# A two-helix minibinder against prefoldin subunit beta

Target, prefoldin subunit beta from Candidatus Woesearchaeota: MKTLQREKMDKETQEKINQLQLIEHNMHNISSQKQQFHNQLLEIESALSELKDRTSAFKIIGNIMVETEKAVLEQDLQSKKETIELRIKTFEKQEEKFKKKAEELQQDVLSKIKRD

Starting binder, 72 residues: MKKKDKIIKVLKKQIERMLKNQRKRIKQLREEAAKGGGDPPQRLRYLEQEESQLVRQAIQMLQQLLQLIQKM

Predicted structure:
Amino acid sequence: MKTLQREKMDKETQEKINQLQLIEHNMHNISSQKQQFHNQLLEIESALSELKDRTSAFKIIGNIMVETEKAVLEQDLQSKKETIELRIKTFEKQEEKFKKKAEELQQDVLSKIKRD
Amino acid sequence: MKKKDKIIKVLKKQIERMLKNQRKRIKQLREEAAKGGGDPPQRLRYLEQEESQLVRQAIQMLQQLLQLIQKM
């Protein structure tokens, strides 16, 4: 039969393990989203590189291909690149906070088990 | 000494060693990433996948230990 103090410790420990599972899930989702944005950056950087040697550019609006100024397209792509880079940095900060919290919870859980 | 107390002590020691090694490995990976100052995306994804695997493994072992204690 478990003592009352042991039952209370087991409940608190399970709650922290549940928090760790949620943190791991969030970290996995953040990593997936960051990979998606990194892929978009590669496409934008490739497009910017190709535009360097061209005199004309086209974009698609709806179902219609429209000629556009090279300089305008380059500025648009650069602006999108900067926005995506900022989103990636935000995800990196969130991920680091989750990693730090996970480390703290893991140590806390293990220290409570050690008292037995 | 009871059999289940021995098993718990062994598992606690294994988890302690794993967590200590994980902290050392994560610190090493973070130092390597900081030195890169803008690492290539493939290397960054590899480092992040390794860190995520280590965290997941630690959570699974902690959950298994708690379940074993609860059955005792």

The site lies along two helical stretches of the target, roughly Arg6 to His38 and Lys89 to Lys114, where charged and polar side chains surround a few hydrophobic ones. All structures here, and all verdicts on binding, are computed rather than measured. The starting binder is the first lead, and it has no reliably modelled position on the target.

## Positions along binder helices 1 and 2

The R45K and Q63E design is seemingly no different as a binder in the models, so the starting sequence remains the current lead. Binder Lys45 rests against target Gln35, while binder Glu63 touches target Ile17 and hydrogen-bonds to target Gln21. These contacts bring no evident gain, and the lead offers no dependable ones for comparison.

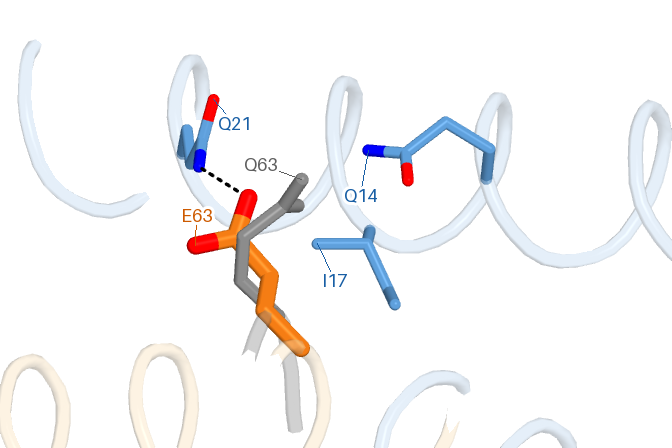
Q63E near target Gln14, Ile17 and Gln21, with the old side chain in gray, the new one in orange and target residues in blue. Here and below, any dashes link polar atoms that lie close in one sampled model; the text follows the consensus of the predictions, so the two can differ.

The computed verdict on I26S with R56K is a setback. One substitution trades a hydrophobic side chain for a small polar one, and the other keeps a positive charge. Neither design docks convincingly, so contacts cannot explain the result.

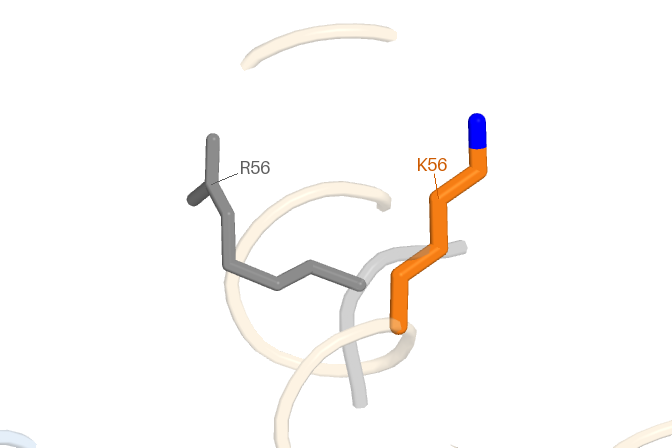
R56K, with the old binder laid onto the new pose and no target residue close enough to draw.

For R30N with Q70W, predicted binding is lower. Helix 1 loses a charge and helix 2 gains a bulky aromatic ring, but the binder's placement stays uncertain.

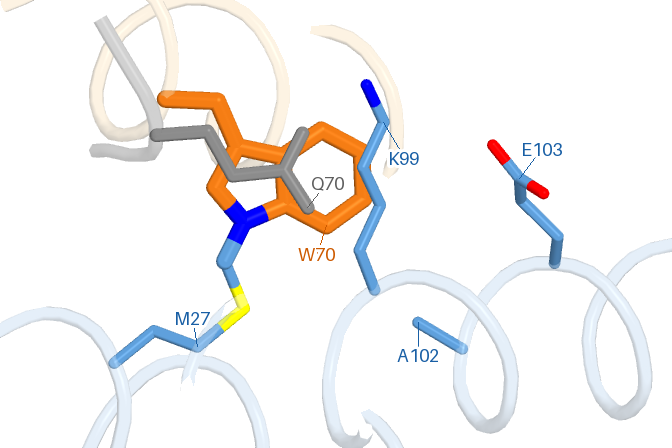
Q70W near target Met27, Lys99 and Glu103, with the old binder laid onto the new pose.

With E51M and L66E in place, modelled binding falls. The pair moves a negative charge toward the end of helix 2, where it replaces a leucine. No trustworthy complex shows which change matters.

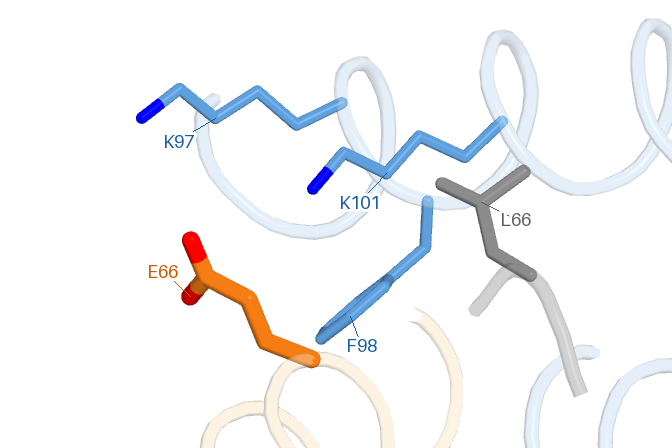
L66E near target Lys97, Phe98 and Lys101, with the old binder laid onto the new pose.

Under E51R and L62K, expected affinity goes down. Both add positive charge to helix 2. A lysine could be costly where leucine would be buried, though without a settled pose this is conjecture.

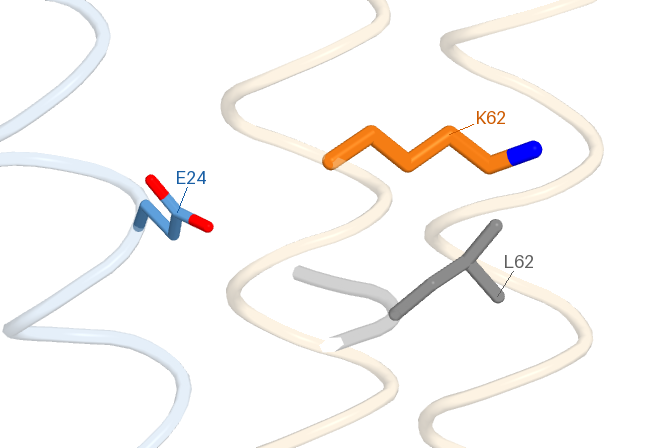
L62K near target Glu24, with the old binder laid onto the new pose.

Predicted binding by the L19H and P41T design resembles that of the current lead, and neither substitution is kept. Helix 1 becomes more polar and helix 2 loses a proline near its start, with the docking still unresolved.

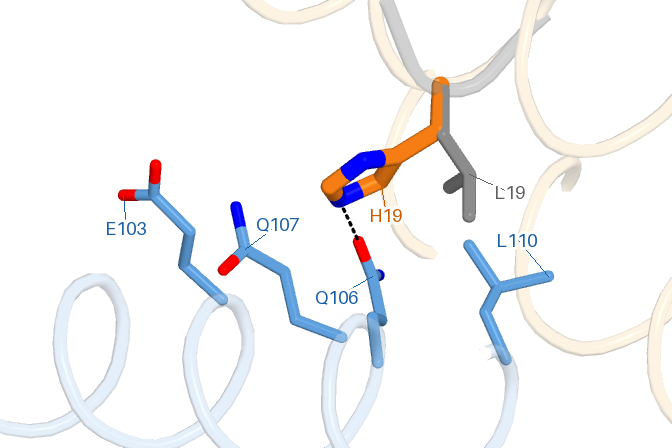
L19H near target Glu103, Gln106, Gln107 and Leu110.

The R56A and L62I design, modelled with the target, appears to bind more weakly. It removes a long cationic side chain and adds a beta-branched one, which suits a helix less well than leucine. There are no dependable contacts to interpret.

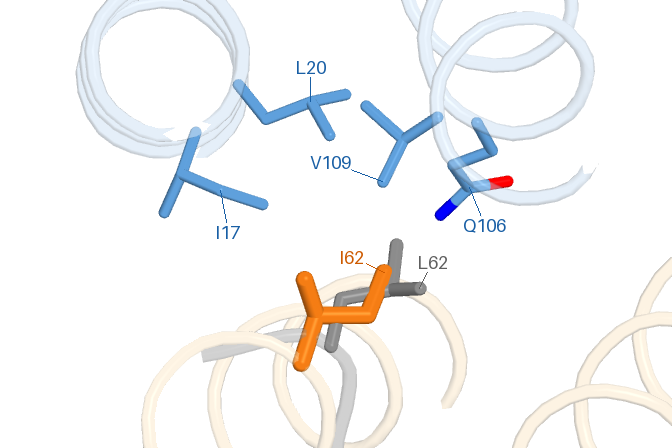
L62I near target Ile17, Leu20, Gln106 and Val109.

E48K with R56K is a predicted step back, again without a clear pose. Every design that replaces binder Arg56 has fared worse, which hints that the arginine is useful, although each also carries another substitution.

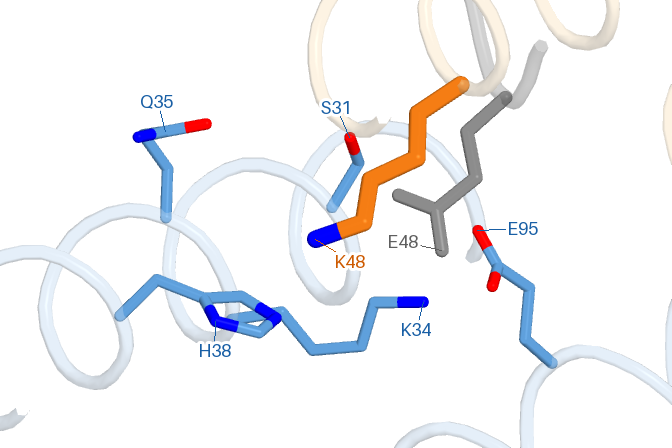
E48K near target Ser31, Lys34, His38 and Glu95.

For K12N with R45D, computed binding is lower. One positive charge is removed and another reversed, and the model is too uncertain to supply a reason.

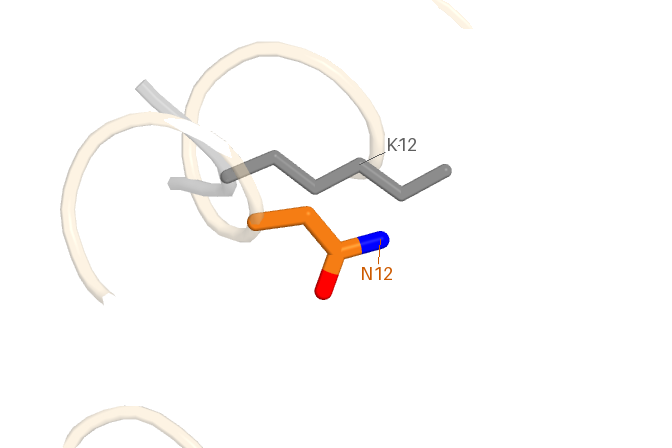
K12N, with the old binder laid onto the new pose and no target residue within drawing range.

With E16V and L44N, predicted binding drops. Valine and asparagine both form helices less readily than the residues they replace, a possible cost that the ill-defined complex cannot confirm.

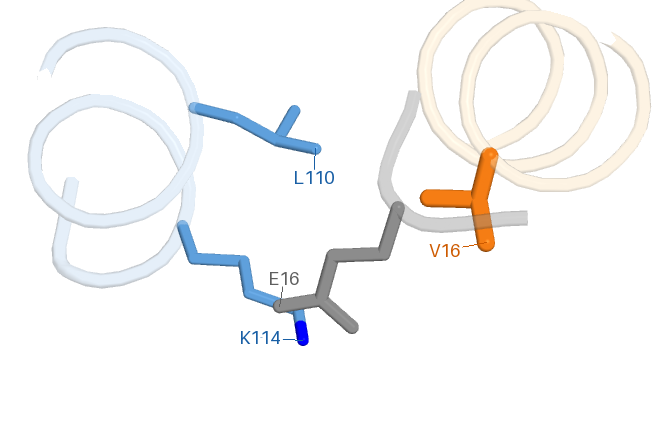
E16V near target Leu110 and Lys114.

## The binder's two ends

Under K12I and I69V, predicted affinity goes up sharply, and this design becomes the current lead. The binder now has a well-defined position. Its Ile12 lies against target Lys114, and its Val69 makes a backbone hydrogen bond with target Arg6. Isoleucine can pack along a lysine's hydrocarbon stem, whereas the original Lys12 might have been repelled. That is an inference, and removing the charge need not suffice, since the K12N design fared worse. The valine's share of the gain is unknown.

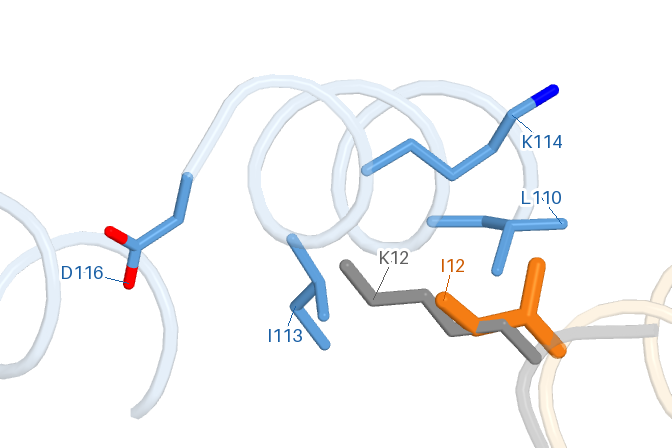
K12I near target Leu110, Ile113, Lys114 and Asp116.

Modelled binding by the Q22M and L66V design trails that of the current lead. Binder Gln22 hydrogen-bonds to target Gln106, while Met22 finds no lasting partner. Binder Leu66 covers target Thr13, Gln14 and Ile17, but the shorter valine no longer reaches Gln14. Binder Arg23 also loses its salt bridge to target Glu103. Thinner packing at position 66 is a plausible contributor, though it is not tested alone.

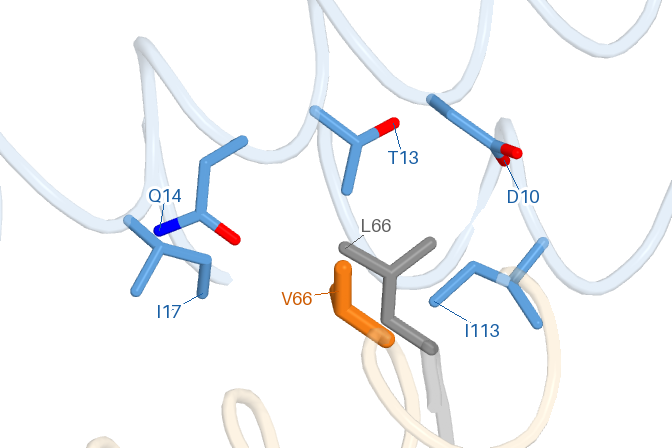
L66V near target Thr13, Gln14, Ile17 and Ile113.

## The middle of the interface and the turn

The Q22E and R45H design looks like a stronger binder in the models and takes over as the current lead. Binder Arg45 only packs against target Gln35, whereas the compact, polar His45 keeps that contact and hydrogen-bonds to the side chain and backbone of target Ser31. Binder Glu22 gives up the glutamine's bond to target Gln106, which binder Arg23 now engages.

Elsewhere, binder Ile12 extends onto target Leu110 and Ile113, and binder Glu51 no longer crowds the like-charged target Glu95. These gains may outweigh the lost contacts, which include binder Leu44 with target His38 and binder Glu48 with target Ser31.

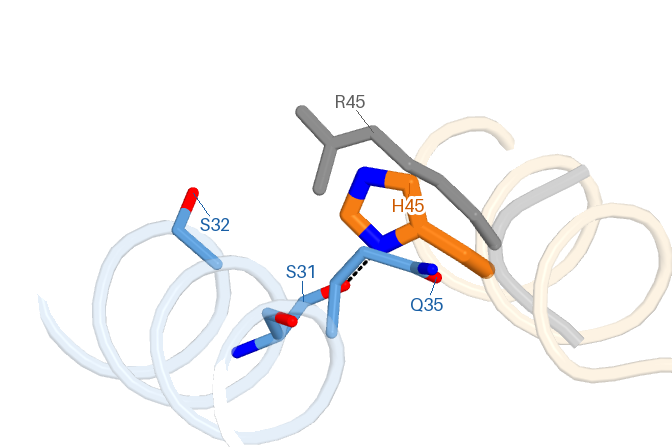
R45H near target Ser31, Ser32 and Gln35.

For I26S with A33Q, the prediction is an improvement, and both are carried into the current lead. Neither original side chain has a consistent target contact. Binder Ser26 now meets target Lys99, and the longer, polar Gln33 reaches target Glu92 and hydrogen-bonds to target Glu95. Binder Glu22 gains a salt bridge to target Lys99 and a hydrogen bond to target Gln106, while binder Arg23 loses its bridge to target Glu103.

Better polar pairing probably helps. I26S also appeared in a poorer design, alongside R56K on the starting sequence, so serine cannot be credited by itself.

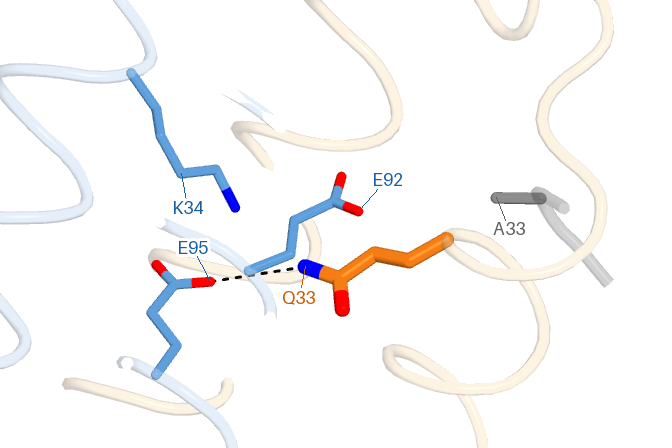
A33Q near target Lys34, Glu92 and Glu95, with the old binder laid onto the new pose.

## Around target Leu20 and Gln106

For E22V with I59T, expected binding is lower. Binder Val22 cannot form the glutamate's salt bridge to target Lys99 or its hydrogen bond, and only grazes target Gln106. Binder Ile59 packs against target Leu20 and Gln21, but the smaller, more polar threonine retains only Leu20. Binder Ser26 and Arg30 lose contacts too. A new salt bridge from binder Glu51 to target Lys99 apparently does not compensate.

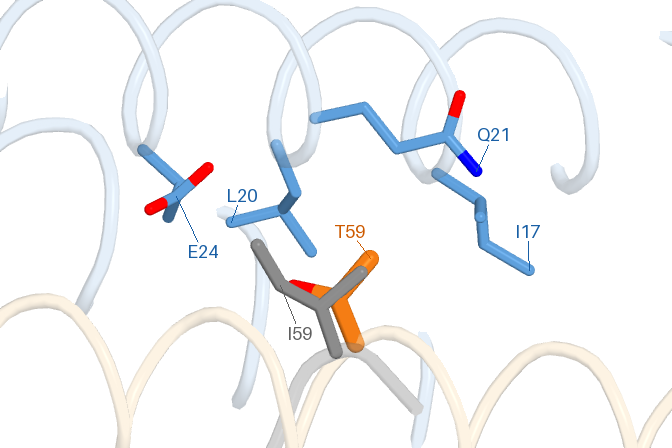
I59T near target Ile17, Leu20, Gln21 and Glu24.

With L19M and I59R in place, predicted binding falls steeply. In the current lead, binder Leu19 rests on target Gln106 and binder Ile59 on target Leu20 and Gln21. The variant no longer settles into a credible pose. A long, charged arginine against a leucine is the likelier disruption, although the methionine may contribute.

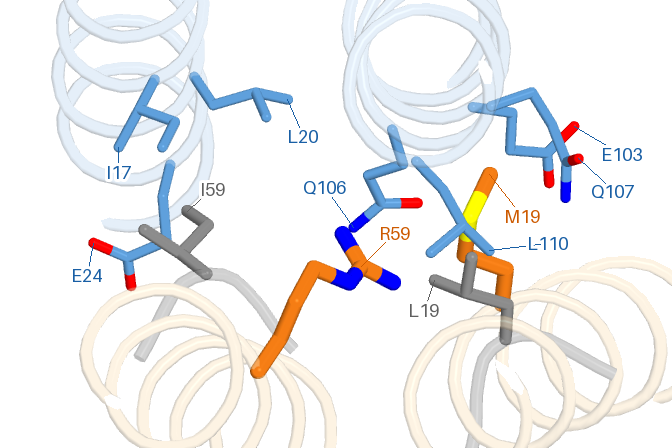
I59R and L19M near target Ile17, Leu20, Glu24, Gln106 and Leu110, with the variant laid onto the earlier design's pose.

## The complete interface

The best design combines K12I, Q22E, I26S, A33Q, R45H and I69V. It is predicted to bind far better than the starting sequence, with a confidently modelled interface.

Final binder: MKKKDKIIKVLIKQIERMLKNERKRSKQLREEQAKGGGDPPQRLHYLEQEESQLVRQAIQMLQQLLQLVQKM

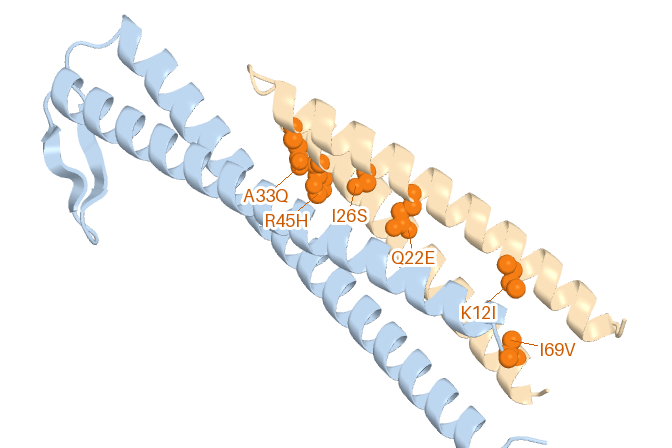
The whole final complex, with the target in pale blue, the binder in pale orange and side chains that differ from the start as orange spheres.

## What this target wants from a binder

The predictions favor hydrophobic side chains toward the binder's two ends. Binder Ile12, Ile15, Leu62, Leu65 and Val69 together cover target Val109, Leu110, Ile113 and the neighboring Lys114. Binder Ile59 sits on target Leu20, Leu66 on target Ile17 and Ile113, and Leu19 on target Gln106.

Around this patch, the models favor matched charges: binder Glu16 with target Lys114, Glu22 with target Lys99, Glu48 with target Lys34, and Arg56 with target Glu24. Near the turn they favor hydrogen-bonding side chains, with binder Gln33 meeting target Glu95 and binder His45 ending up bonded to target Gln35.

The predictions argue against shrinking or charging binder positions 59 and 66, substituting Leu62 or Arg56, and making position 22 nonpolar. Because every substitution was tested in a pair, these are preferences inferred from combined outcomes and modelled contacts.